# Mutating a minibinder against a bacterial ThuA-like protein

The binder covered a mixed surface on a bacterial ThuA-like domain-containing protein: a largely hydrophobic β-strand, with loops on one side and helices on the other. The starting design, a 66-residue minibinder, paired its first strand with that target strand and laid its helix against the target's helices.

Target sequence: MFTLDRDLKGYDVIIVGWNNAVTTETLTASQERCLSEAVESGVGLVGWHGAGAAFRGSLKYHFMLGGSFLEHLAGEGYPHPYMVNFVDTIHEVTQGVEDFEVRSEQYYMQVDPNIHVLAETTFDGNPMPWLKGHRSPVAWVRNWGEGRVFYHSVGHETGNLADPNIRRLTKQGLVWAARK

Starting binder: SPEPKYAFISAFRVREIEVGGTEVVPIDVGLFLEPADPDGYTLEEIEEIIREKNEFISEALLERRR

The pairing ran from target Asp12 to Asn19. Beside it, binder Ile9 met target Phe2, Leu4 and Phe55, while binder Phe56 rested on target Leu161, Arg167, Thr170 and Lys171. All structures, and each mutation's effect on binding, were computed rather than measured. Every mutation was in the binder, and each design was built from and compared with the best design so far.

## Design 1

Mutating valine 14 to isoleucine and phenylalanine 32 to tyrosine made binding more likely, by the model. Ile14 kept its backbone hydrogen bond to target Asp12 and now also leaned against that residue. Phe32 had only grazed target Phe2 and Glu25, and Tyr32 made no steady contact. The contacts pointed toward Ile14, though neither mutation was tested alone. Both were carried forward.

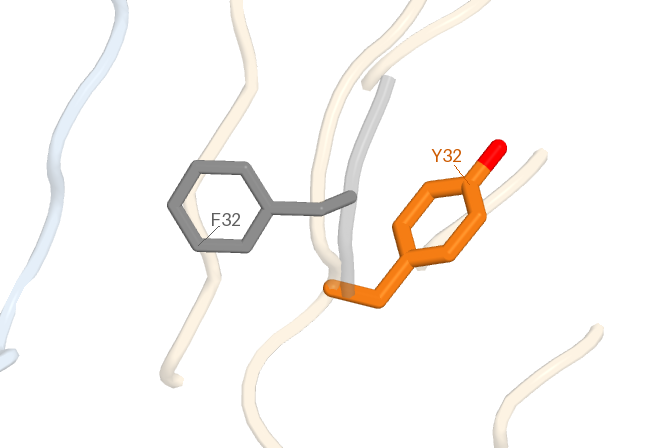
Phenylalanine 32 (old, gray) to tyrosine (new, orange), with the old binder laid onto the new pose and no target residue (blue elsewhere) near enough to draw. These views use one predicted model apiece and draw its polar contacts as dashes; the text counts only contacts that most of the models share.

## Design 2

With serine 10 to tyrosine and lysine 53 to tyrosine, the model judged binding less likely. Position 10 lost its backbone pairing with target Ile15 and moved to target Gly17 and Asn19. Position 53 traded a salt bridge with target Glu157 for contacts with target Trp48, Asn160 and Leu161. Binder Lys5 now paired with target Asp12, suggesting that the strand had slipped out of register.

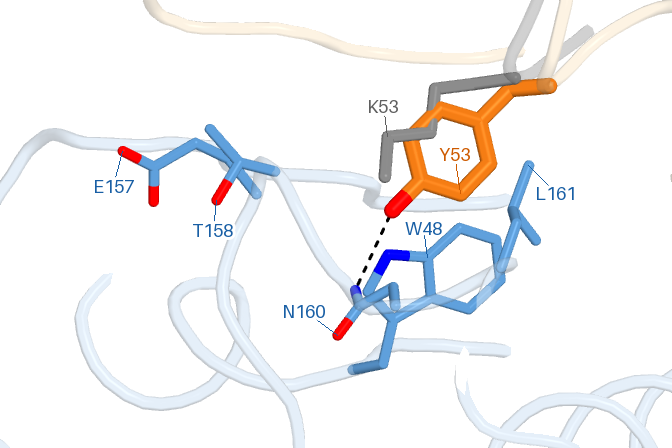
Lysine 53 to tyrosine, with target Trp48, Glu157, Asn160 and Leu161.

## Design 3

Glutamate 3 to lysine, leucine 31 to valine and phenylalanine 56 to glutamate together made predicted binding far less likely. The binder could not be placed reliably, leaving no new contacts to read. Glu3 had hydrogen-bonded to target Thr158, Leu31 had hardly touched the target, and Phe56 had covered its helical patch. Losing that ring was one plausible cause.

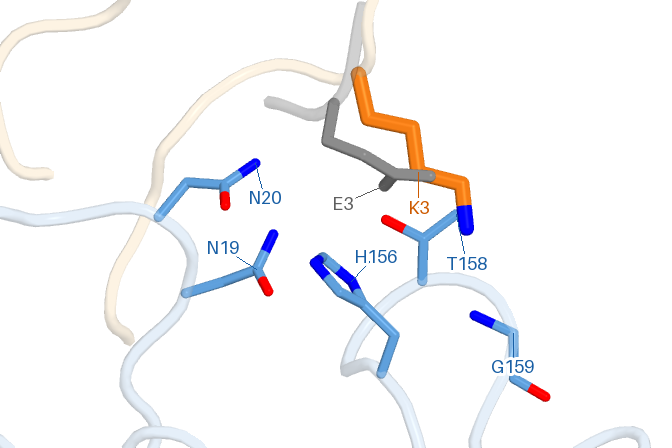
Glutamate 3 to lysine, laid onto the earlier pose near target His156 and Thr158.

## Design 4

This design combined alanine 7 to isoleucine, isoleucine 14 to alanine and leucine 31 to tryptophan, and was less likely to bind in the model. Ala7 had sat against target Phe2 and Trp18, whereas Ile7 only brushed target Trp18 and Glu25. Ala14 lost the hydrogen bond to target Asp12, and the pose moved. Contact between Trp31 and target Met1 apparently did not make up for loosening both ends of the strand.

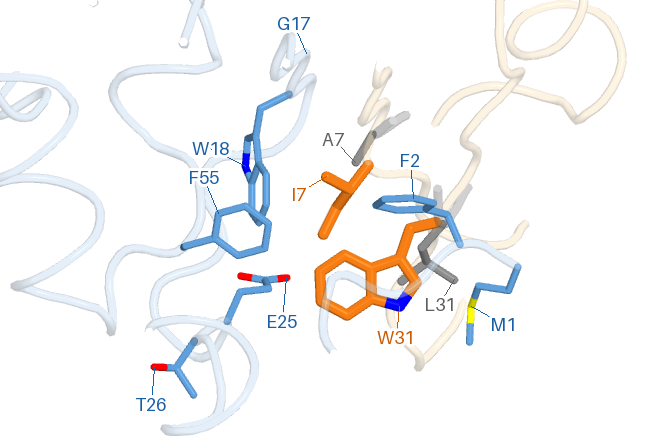
Alanine 7 to isoleucine and leucine 31 to tryptophan, with target Met1, Phe2, Trp18 and Glu25.

## Design 5

After phenylalanine 12 to tyrosine and phenylalanine 56 to tyrosine, the model found binding much less likely and gave no dependable pose. Phe12 had lain on target Val13 and Ile15, and Phe56 had reached target Leu161 and Leu174. Burying a hydroxyl without a partner is costly, which may have mattered at either site.

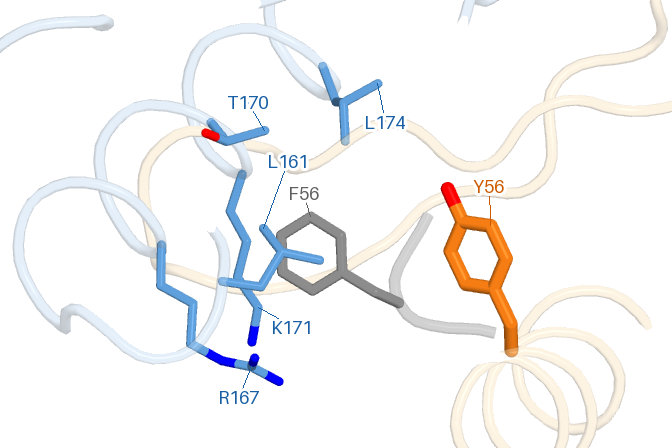
Phenylalanine 56 to tyrosine, laid onto the earlier pose beside target Leu161, Arg167, Lys171 and Leu174.

## Design 6

Mutating alanine 11 to phenylalanine and phenylalanine 12 to leucine left the design far less likely to bind, by the model. The strand slid along the target: position 11 left target Tyr11 for target Val16, Gly17, Trp18, Ala54 and Phe55, and position 12 left target Val13 and Ile15 for target Asn20. This design alone could not show which mutation drove the slip.

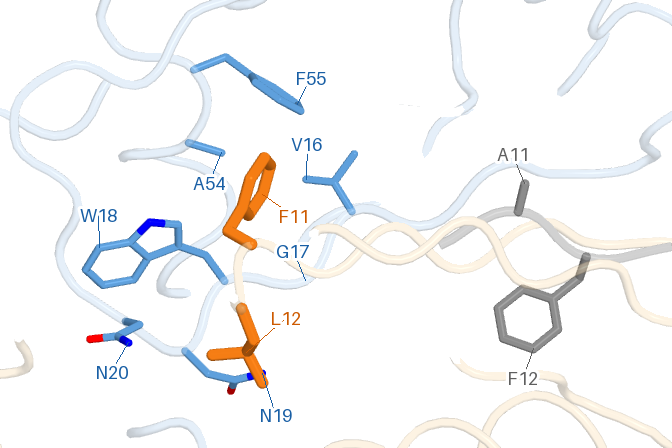
Alanine 11 to phenylalanine and phenylalanine 12 to leucine, with the old binder laid onto the new pose near target Val16, Trp18, Asn20 and Phe55.

## Design 7

Lysine 5 to glutamate with tyrosine 6 to serine sharply lowered the computed likelihood of binding. Glu5 settled against target Asn20 and Thr23, where Lys5 had made only glancing contact. Ser6, however, lost the tyrosine's backbone pairing with target Asn19 and its hydrogen bond to target Glu157. This end of the strand had probably lost an anchor.

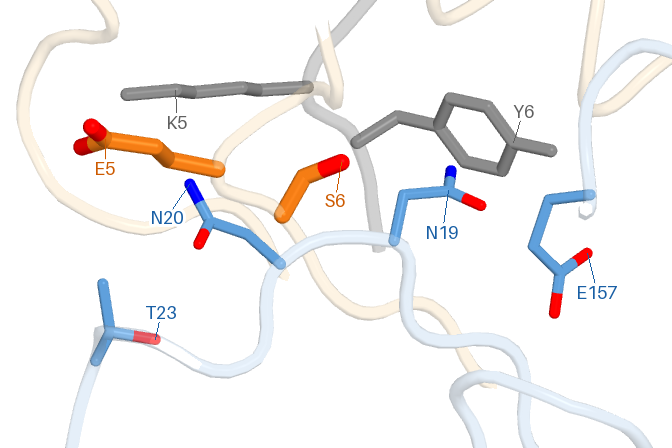
Lysine 5 to glutamate and tyrosine 6 to serine, with target Asn19, Asn20, Thr23 and Glu157.

## Design 8

With serine 10 to glycine and isoleucine 14 to valine, predicted binding became far less likely. Both positions kept their backbone hydrogen bonds, although Val14 no longer leaned on target Asp12. The contacts did not explain so large a drop, but glycine's flexibility may have destabilized the strand.

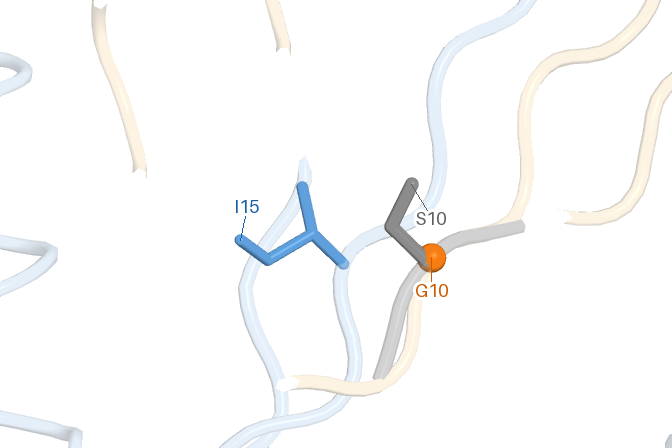
Serine 10 to glycine, opposite target Ile15.

## Design 9

Alanine 11 to phenylalanine and arginine 64 to asparagine gave a design more likely to bind, by the model. Ala11 had reached only target Tyr11, while the ring also met target Leu4, Leu8 and Ile14, apparently filling a hydrophobic pocket. Asn64 stayed on target Val175, gave up a hydrogen bond to target Arg179 and removed a positive charge near target Lys180. Either mutation could have helped, and both were kept. In hindsight, design 6 probably suffered from Leu12, alone or in combination.

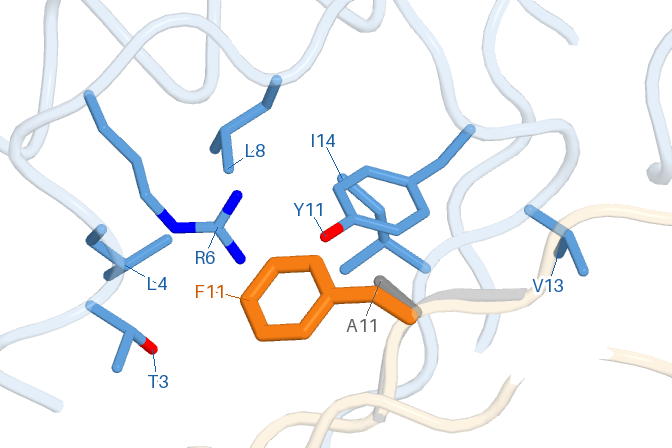
Alanine 11 to phenylalanine, among target Leu4, Leu8, Tyr11 and Ile14.

## Design 10

Alanine 7 to asparagine, glycine 30 to aspartate and lysine 53 to leucine together raised the modelled likelihood of binding. In a shifted pose, position 7 left target Thr24 to lie on target Trp18 and hydrogen-bond to target Asn19 and Asn20. Asp30 hydrogen-bonded to target Tyr11, where glycine had scarcely made contact. Position 53 exchanged its salt bridge with target Glu157 for target Ile15, Trp48 and Leu174, a nonpolar setting suited to leucine. The contributions could not be separated, and all three went forward.

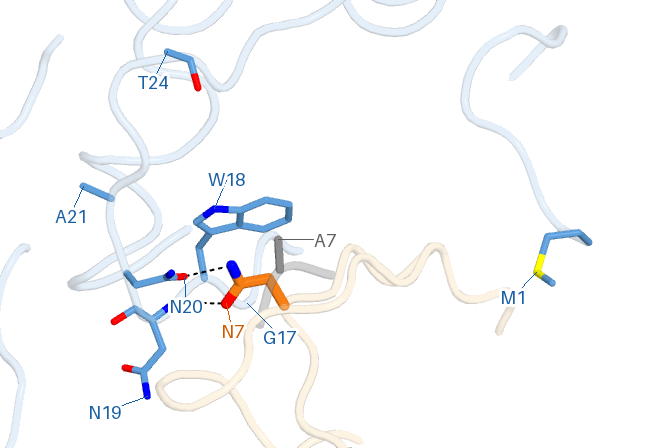
Alanine 7 to asparagine, with target Trp18, Asn19, Asn20 and Thr24.

## Design 11

After phenylalanine 11 to leucine and phenylalanine 56 to glutamate, the model rated binding less likely. Leu11 stayed in the pocket but no longer reached target Leu4. Glu56 formed salt bridges with target Arg167 and Lys171 while losing target Leu161 and Leu174. The new charge pairs seemingly did not repay the hydrophobic contact lost at the two sites.

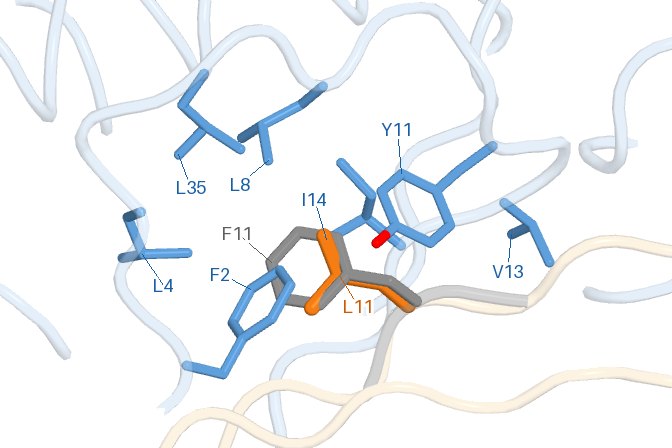
Phenylalanine 11 to leucine, among target Phe2, Leu4, Leu8, Tyr11 and Ile14.

## Design 12

Serine 10 to leucine with asparagine 64 to arginine left predicted binding about as likely as before. Leu10 kept the backbone pairing with target Ile15 and added side-chain contact with it. Arg64 put a positive charge back near target Lys180, where Asn64 had no steady partner. The effects were perhaps small or offsetting, and neither mutation was kept.

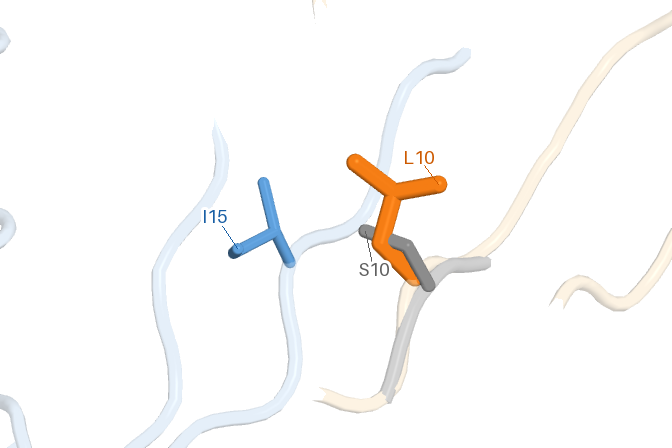
Serine 10 to leucine, opposite target Ile15.

## Design 13

Pairing serine 10 to leucine with glutamate 34 to arginine made little difference to the computed likelihood of binding. Leu10 again touched target Ile15. Position 34 stayed on target Trp18 and turned a like-charge approach to target Glu25 into a salt bridge. These favorable-looking contacts did not explain the flat result, and the best design so far stood.

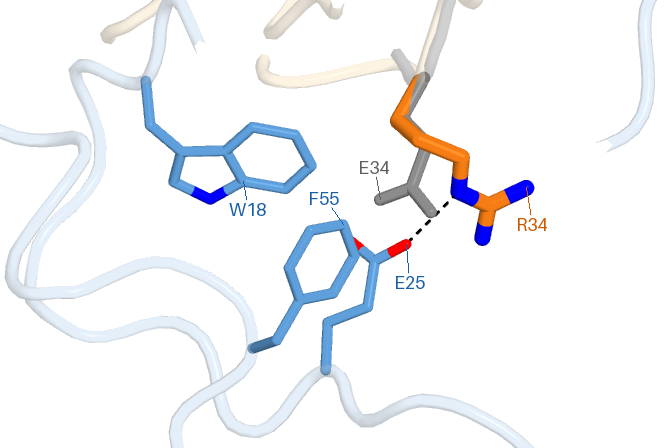
Glutamate 34 to arginine, with target Trp18, Glu25 and Phe55.

## Design 14

This design combined glycine 40 to phenylalanine, phenylalanine 56 to leucine and isoleucine 57 to asparagine, and was far less likely to bind in the model. Phe40 gained contact with target Gly17, Trp18 and Asn19, but Leu56 retained only target Lys171, and Asn57 set a polar amide against target Leu174. A weaker hydrophobic face on the helix was a plausible cause, though replacing a loop glycine may also have strained the binder.

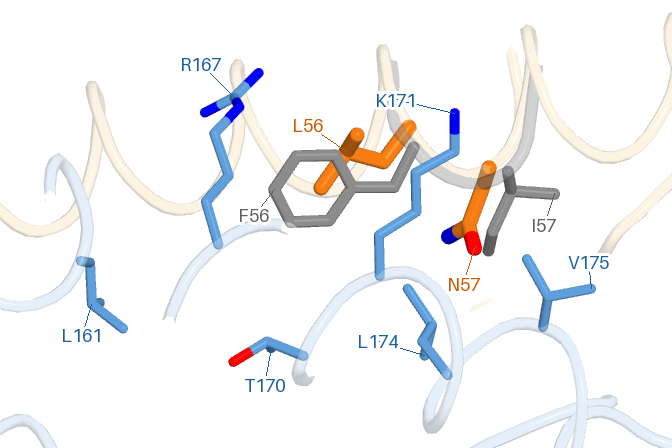
Phenylalanine 56 to leucine and isoleucine 57 to asparagine, with target Leu161, Arg167, Lys171 and Leu174.

## Design 15

With glutamate 23 to leucine and glutamate 34 to arginine, the model judged binding more likely. Arg34 again replaced a like charge near target Glu25 with a salt bridge, while position 23 had no steady target contact before or after. Because the same bridge brought no gain in design 13, the contacts did not fully explain this one. Leu23 may have acted through the binder's fold or net charge. Both mutations were kept.

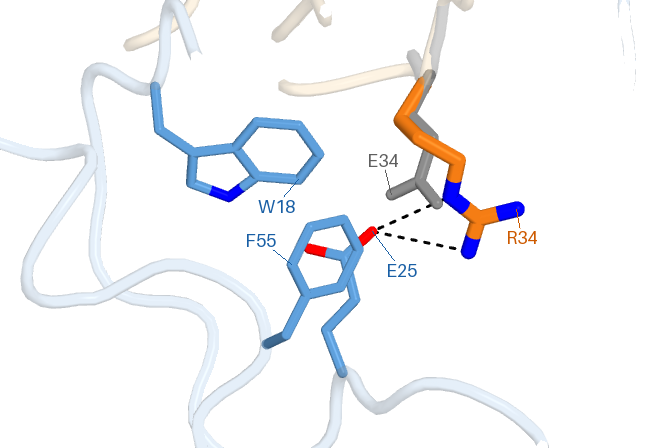
Glutamate 34 to arginine, beside target Trp18, Glu25 and Phe55.

## Design 16

Serine 10 to leucine and asparagine 54 to glutamate gave a design about equally likely to bind, by the model. Leu10 once more added contact with target Ile15, and neither residue at position 54 engaged the target steadily. Leucine at position 10 thus seemed tolerated without clear benefit. Neither mutation went forward.

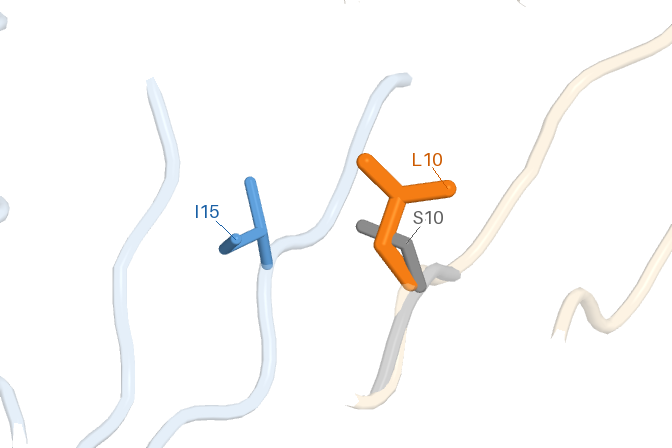
Serine 10 to leucine, beside target Ile15.

## Design 17

Mutating phenylalanine 8 to leucine and isoleucine 9 to proline made binding far less likely in the model, and no trustworthy pose emerged. Phe8 had paired with target Gly17, and Ile9 had nestled among target Leu4, Val16 and Phe55. Proline lacks a backbone NH and fits β-strands poorly, so it was the likelier cause, though the lost ring could have contributed.

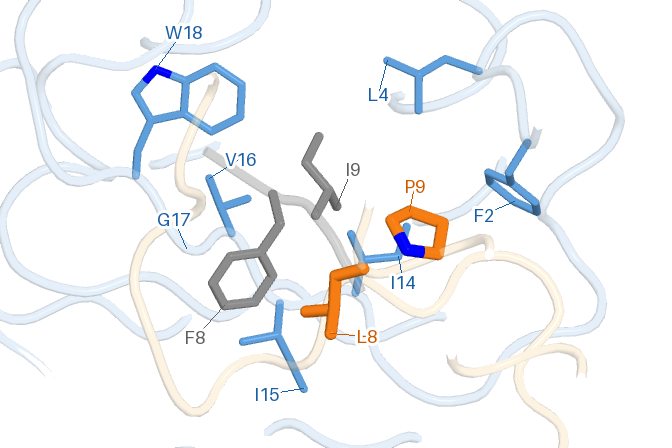
Phenylalanine 8 to leucine and isoleucine 9 to proline, laid onto the earlier pose near target Leu4, Val16 and Gly17.

## The best design and what this target wants

Design 15 was the best overall, far more likely to bind than the starting design, by the model, and with a confidently predicted interface. It carried the new residues Asn7, Phe11, Ile14, Leu23, Asp30, Tyr32, Arg34, Leu53 and Asn64.

Final binder: SPEPKYNFISFFRIREIEVGGTLVVPIDVDLYLRPADPDGYTLEEIEEIIRELNEFISEALLENRR

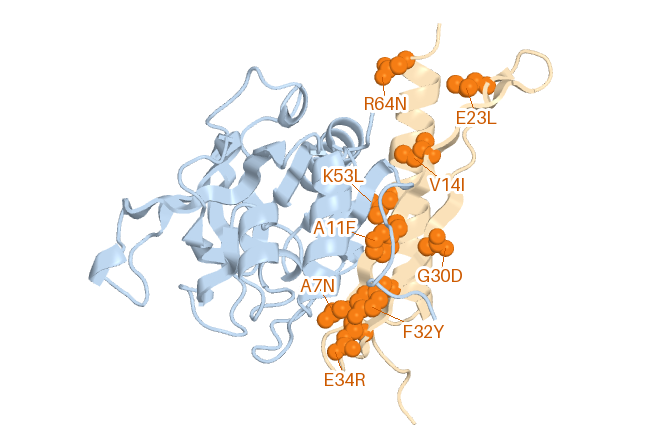
The final complex, with the target pale blue, the binder pale orange and side chains that differ from the start as orange spheres.

The predictions favored a binder strand held in register along target Asp12 to Gly17, with hydrophobic side chains on both faces: Phe8, Ile9, Phe12, Ile14, and Phe11 in the pocket around target Leu4, Leu8, Tyr11 and Ile14. Binder position 10 accepted serine or leucine. On the binder's helix they favored nonpolar Leu53 and Ile57 and aromatic Phe56, all meeting target Leu174. At the rim they favored matched polar partners: binder Asn7 with target Asn19 and Asn20, binder Asp30 with target Tyr11, and binder Arg34 with target Glu25.

They disfavored designs that put glycine or proline into the pairing strand, placed tyrosines at binder positions 10 and 53, or replaced binder Tyr6, Phe12 or Phe56. Since mutations always came in groups, each single-position preference remained an inference.